Designing a nanobody against a Streptomyces DUF4158 protein

The target was a DUF4158 domain-containing protein from Streptomyces: MARTPLDLDELVEHWTLLKDEQALVSGKRGATRLGLAVLLKFYTQYGRFPRNRAELPGEAVEFVARSVQVPASELWVRWSAGRRRCTGRGR

The starting nanobody, numbered sequentially along its chain: EVQLQASGGGLVQAGGSLRLSCAASGRTSSIFIAAWFRQAPGKEREFVTAIDWDGGITSYTDSVKGRFTISRDNAKNTVYLEMNSLKPEDTAVYYCATRLEISPVPVRREGAYDYWGQGTQVTVSS

The predicted pose of the binder on its target:
Amino acid sequence: MARTPLDLDELVEHWTLLKDEQALVSGKRGATRLGLAVLLKFYTQYGRFPRNRAELPGEAVEFVARSVQVPASELWVRWSAGRRRCTGRGR
Amino acid sequence: EVQLQASGGGLVQAGGSLRLSCAASGRTSSIFIAAWFRQAPGKEREFVTAIDWDGGITSYTDSVKGRFTISRDNAKNTVYLEMNSLKPEDTAVYYCATRLEISPVPVRREGAYDYWGQGTQVTVSS
């Protein structure tokens, strides 16, 4: 069964940073700000943190990324590090 | 300070198609969400569809899913509603609306929209 994509109703209601949440992330920058914002919104919905990247809907990450002005690619690059080449570190 | 001009309505037979346009002017760089609502005679205005301006993610009321498509052209500051497989119950004045404030207020609530067009009449005959 194909996953139903998030629609705009869910993005607005569940993935929009509230004013107090904006304050919580305001001291962070770049991928850290985006990551914190995404984890915060996930936590407010599910009462836990995501166990893996697949639990984060791409539409939601892109929506949050626009609101904190950080490209979603910065988060995905960090999370893709779980599949590293054998050549690996520092290069 | 956003002005909206809806157009493209008309009379069409059931099963037919129409494309509505909503041209925005003024402070269009601030638009967060654009939406279409409709009001049939004697009824309350109801939500039809919405699109987020930057990302293009949409919402549709159930009765139009699969038949209507919202889109936007940010370069032209214009929102479109492509209506296919029209039914007599789609007869209404169609209004476009925009929302500038980023907030969690529900997309389908008409009070969430700051600026409204005059509307364009769609009449679907059986």

Every structure and outcome here is a computed prediction, and none rests on a binding measurement.

The first candidate, D52T+S59N in CDR2, came out far behind the starting design in the prediction. The binder's Asp52 had formed a salt bridge with target Arg66, and its Ser59 a hydrogen bond with target Asp9. The replacements kept neither, and a new bridge from binder Asp54 to Arg66 apparently could not compensate.

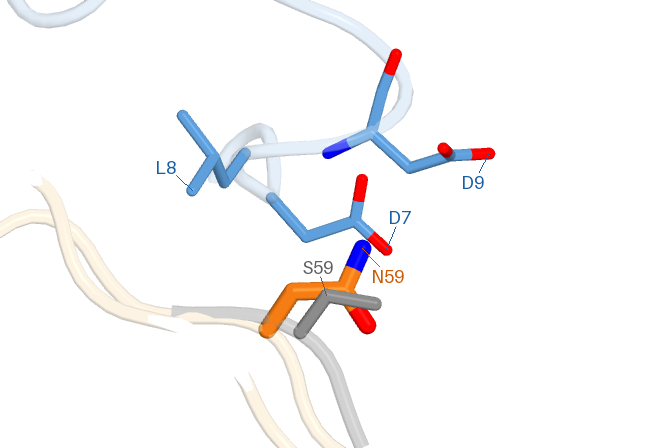
S59N beside target Asp7, Leu8 and Asp9, with the old side chain in gray, the new one in orange and target residues in blue. Only one of the repeated predictions is pictured each time, with dashes for its possible hydrogen bonds; the text counts only contacts that most of the models share.

With I51E+S103V, predicted binding was reduced. Position 51 in CDR2 only grazed target Leu8, and position 103 in CDR3 only grazed target Val12 and Thr16, both before and after. These contacts do not explain the loss.

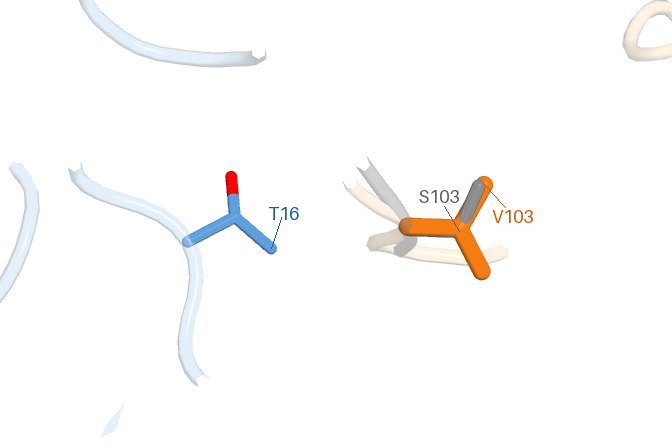
S103V near target Thr16.

F32S+I33V, in CDR1, ranked lower. The binder's Phe32 had rested against target Phe63 and its Ile33 against target Leu8. Serine lost the first contact and valine scarcely kept the second, suggesting that the smaller side chains left hydrophobic surface uncovered.

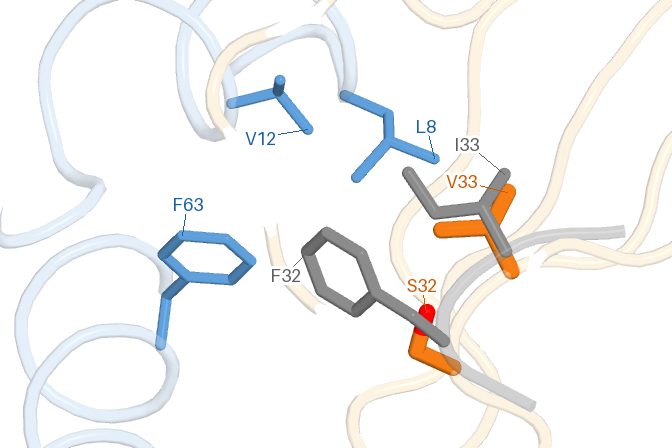
I33V and F32S with target Leu8, Val12 and Phe63.

I33S+P104K+P106F brought a large predicted loss. In CDR3, Lys104 kept proline's contacts with target Thr16 and Leu18, and Phe106 reached target Asp9 and Glu13. However, Ser33 let go of target Leu8 and binder Val107 left target Val12, so lost hydrophobic contact may have outweighed the additions.

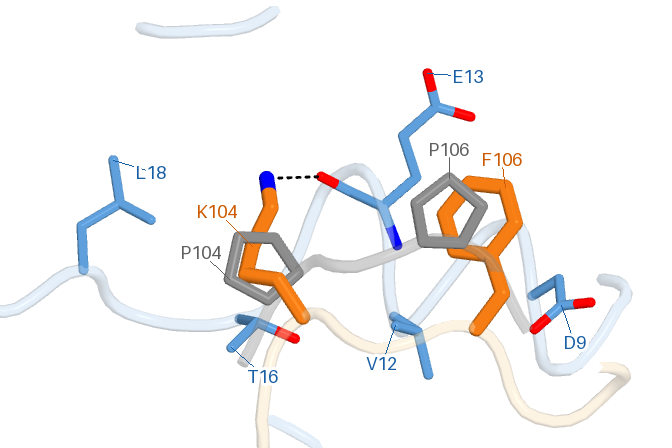
P104K and P106F with target Asp9, Val12, Glu13, Thr16 and Leu18.

Predicted affinity was lower for P106M+R108K in CDR3. The binder's Pro106 had little contact to lose, but its Arg108 had made a salt bridge with target Asp9. Lysine kept the charge without holding the contact, perhaps because it lacks arginine's reach and broad hydrogen-bonding head.

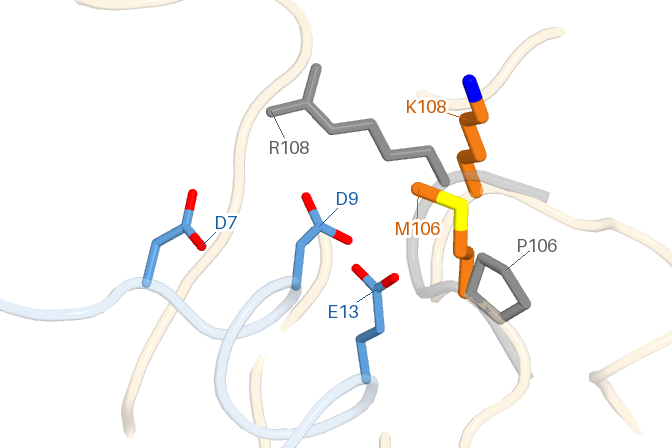
R108K and P106M near target Asp7, Asp9 and Glu13.

I33W+A50Y ranked far lower, and the complex could not be modelled reliably. Both the CDR1 isoleucine and the CDR2 alanine had sat by target Leu8, so two large rings there may have crowded it.

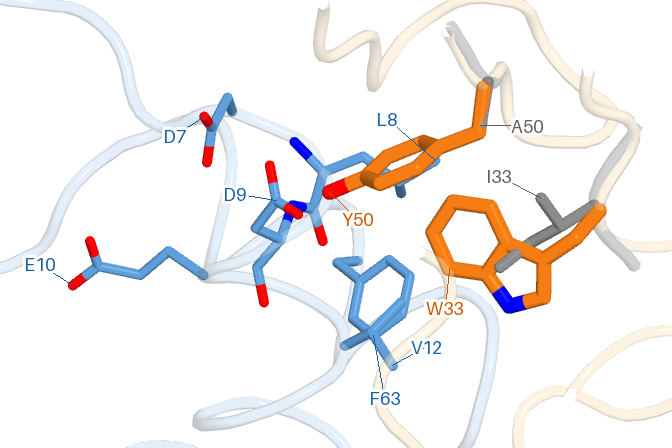
I33W and A50Y overlaid on the earlier design's pose, near target Leu8, Asp9, Val12 and Phe63.

I33Y+S103G came out behind in the prediction. The binder's Tyr33 leaned on target Val12 instead of Leu8, while Gly103 stayed as peripheral as serine had been. Giving up the Leu8 contact again was a plausible cost.

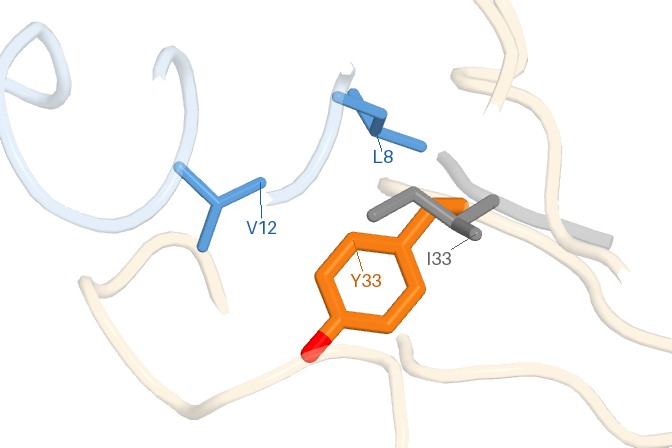
I33Y with target Leu8 and Val12.

For I33W+R108H, predicted binding was sharply reduced, and the binder's placement was uncertain. The pair replaced both the isoleucine against target Leu8 and the arginine paired with target Asp9. Tryptophan is much bulkier and histidine shorter and mostly neutral, so either could have been responsible.

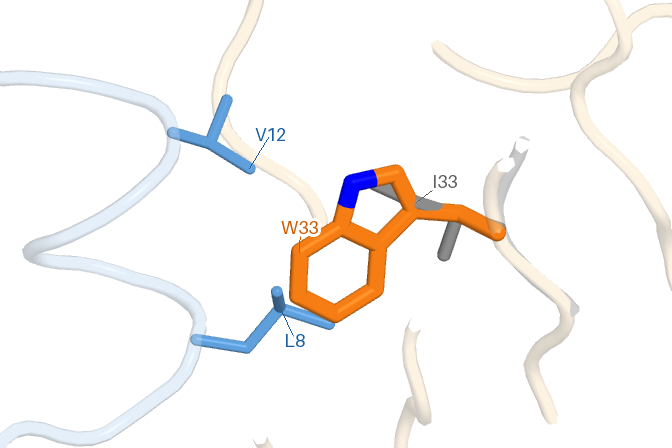
I33W superimposed on the earlier design's pose, beside target Leu8 and Val12.

T58P+S59G+P106L fell far behind in the prediction, with no dependable binding position. In CDR2, Thr58 had shared a backbone hydrogen bond with target Leu8, and Ser59 had bonded to target Asp9. Proline has no backbone NH and glycine no hydroxyl, which probably mattered more than the change at the outlying position 106.

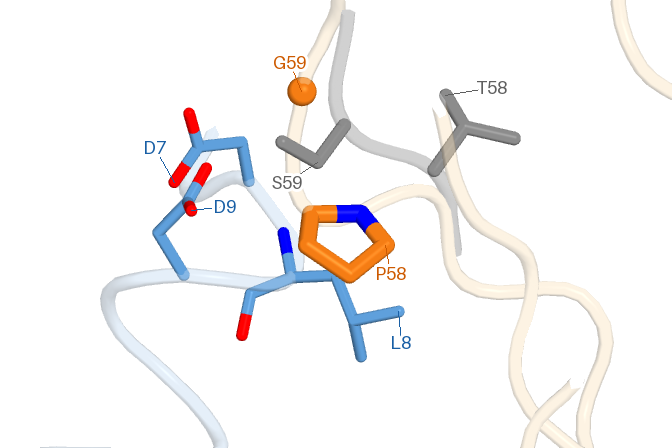
T58P and S59G placed on the earlier design's pose, with target Asp7, Leu8 and Asp9.

D54Y+I102N left predicted binding essentially unchanged. Tyr54 in CDR2 settled against target Arg66, and Asn102 in CDR3 made a hydrogen bond to target Ser67, but binder Phe32 lost target Phe63. These effects may have cancelled, and the pair was not kept.

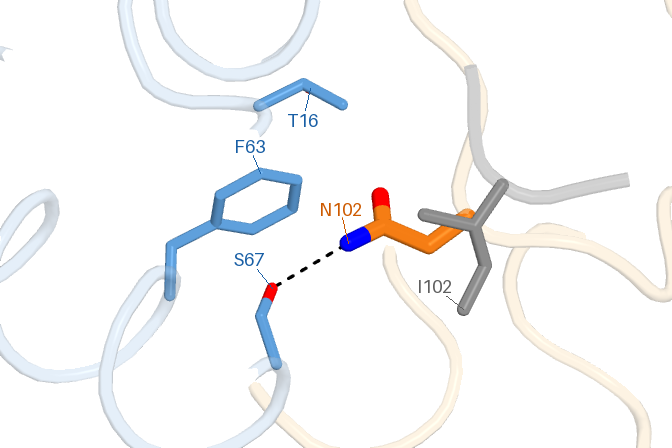
I102N with target Thr16, Phe63 and Ser67.

S103R+R108T was a predicted loss. The binder's new Arg103 merely brushed target Val12 and Thr16, while the short, neutral Thr108 lost the salt bridge to target Asp9. An arginine elsewhere in CDR3 seemed no substitute for one facing an acid.

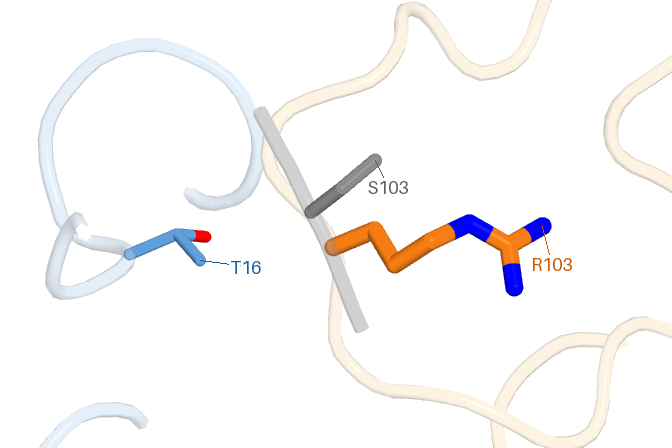
S103R near target Thr16.

Predicted affinity was much lower with I102W+V105L+V107D, all in CDR3, and no trustworthy complex emerged. The binder's Ile102 and Val105 had been marginal, but its Val107 had covered target Leu8 and Val12. Burying a charge against those hydrophobic residues would be costly, though the added bulk may also have contributed.

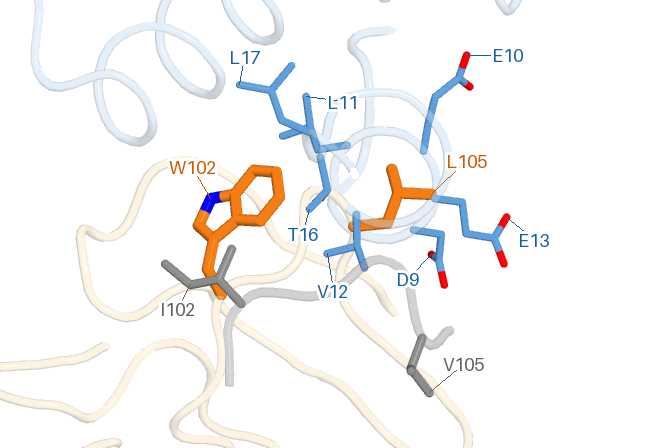
I102W and V105L overlaid on the earlier design's pose, near target Val12, Glu13 and Thr16.

I57F+S59W, in CDR2, ranked lower. Phe57 kept isoleucine's contacts with target Leu8, Leu11 and Glu59, trading Asp7 for Glu62. Trp59 lay against target Asp7 and Asp9 but lacked serine's hydrogen bond, the likelier source of the loss. The starting design remained the running best.

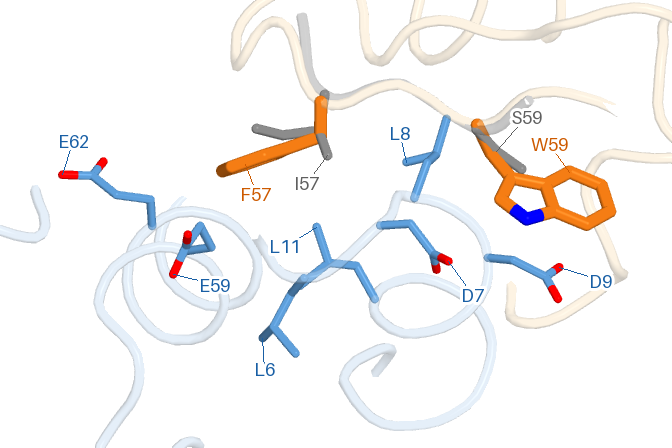
I57F and S59W with target Asp7, Leu8, Asp9, Leu11, Glu59 and Glu62.

G55L+I57W, also in CDR2, came out ahead in the prediction and became the running best. Where glycine had no side chain to offer, Leu55 met target Phe63 and Arg66. Trp57 held target Leu11 and Glu59, though it gave up isoleucine's contacts with Asp7 and Leu8. Binder Phe32 also reached Arg66, and binder Asp54 formed a salt bridge with it. Fuller coverage of this target helix probably helped, but neither substitution was tested alone.

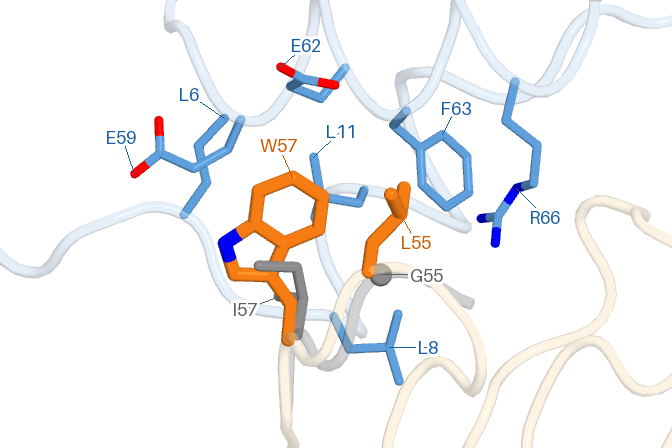
I57W and G55L with target Leu8, Leu11, Glu59, Glu62, Phe63 and Arg66.

Adding L55F+I102E improved predicted binding, and both were carried into the running best. Phe55 stayed on target Arg66 and exchanged Phe63 for Glu62, while binder Trp57 picked up Phe63. In CDR3, Ile102 had only skimmed the surface, whereas Glu102 formed a salt bridge with target Arg66 and a hydrogen bond with target Ser67. An acid suits that basic and polar pair, making it the likelier contributor.

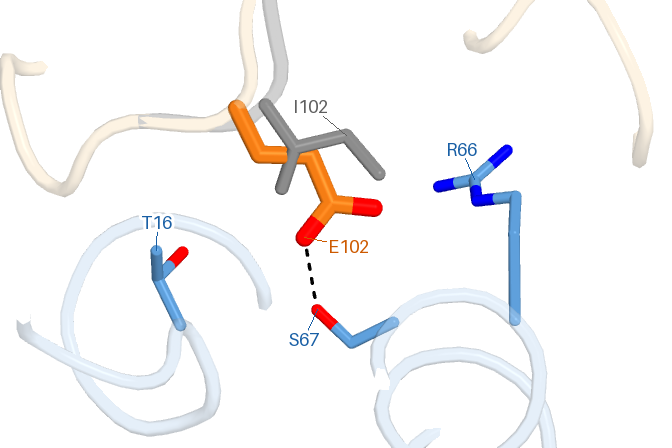
I102E with target Thr16, Arg66 and Ser67.

Against that design, D54T+W57F+V105I gave lower predicted affinity and was dropped. The binder's Thr54 replaced a salt bridge to target Arg66 with a neutral hydrogen bond. Its Phe57 kept tryptophan's contacts except target Glu62, and Ile105 remained at the fringe of target Val12. The missing charge may explain the result.

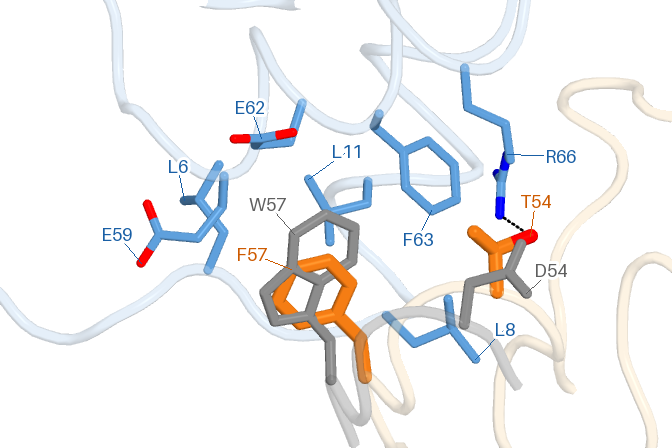
W57F and D54T with target Leu8, Leu11, Glu59, Glu62, Phe63 and Arg66.

F32Y+F55L+W57F delivered a predicted gain and became the running best. In the binder, Tyr32 kept target Arg66 but left Phe63, the restored Leu55 covered both, and Phe57 rested on target Leu8, Leu11 and Glu59 without tryptophan's reach to Glu62 and Phe63. Binder Ser59 switched its hydrogen bond from target Asp7 back to Asp9. The contacts give no clear reason for the gain, but Phe57, present in two losing candidates, was evidently acceptable with Asp54 and Ser59 intact.

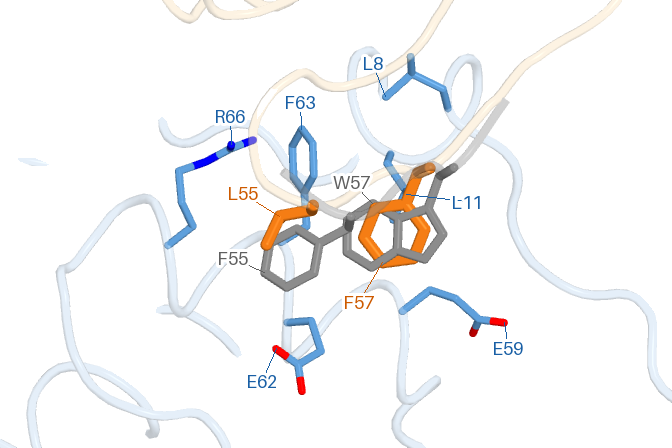
W57F and F55L with target Leu8, Leu11, Glu59, Glu62, Phe63 and Arg66.

The best design overall carried F32Y+G55L+I57F+I102E and ranked far above the start, with a confidently predicted interface: EVQLQASGGGLVQAGGSLRLSCAASGRTSSIYIAAWFRQAPGKEREFVTAIDWDLGFTSYTDSVKGRFTISRDNAKNTVYLEMNSLKPEDTAVYYCATRLEESPVPVRREGAYDYWGQGTQVTVSS

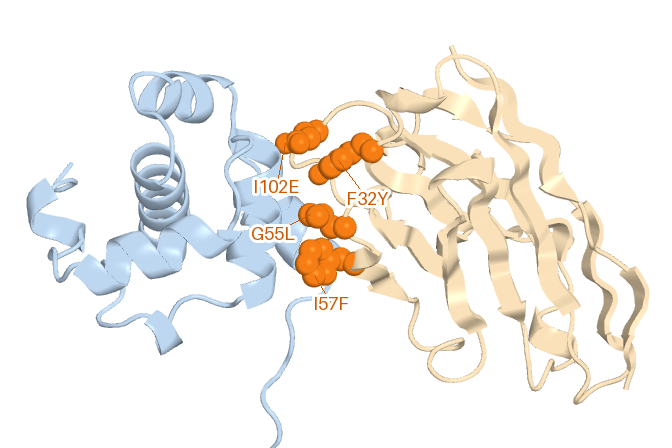
The final complex, with the target in pale blue, the binder in pale orange and side chains that differ from the start as orange spheres.

The predictions favor a binder that covers the target's hydrophobic helical surface and matches the charges beside it, although substitutions always came in groups and individual roles are inferred. Around target Leu8, Leu11 and Val12, that means isoleucine at binder position 33, valine at 107 and an aromatic ring at 57. Binder Leu55 and Tyr32 extend the cover to target Phe63 and Arg66, while Pro104 sits on target Thr16 and Leu18.

Target Arg66 is best met by acids at binder positions 52, 54 and 102, the last also bonding to target Ser67. Target Asp9 calls for arginine at binder position 108 and a small hydrogen-bonding serine at 59, next to the backbone bond between binder Thr58 and target Leu8. The predictions argue against shrinking or enlarging the binder's Ile33, replacing its Arg108 even with lysine, putting proline at 58 or a charge at 107, and giving up salt bridges to target Arg66.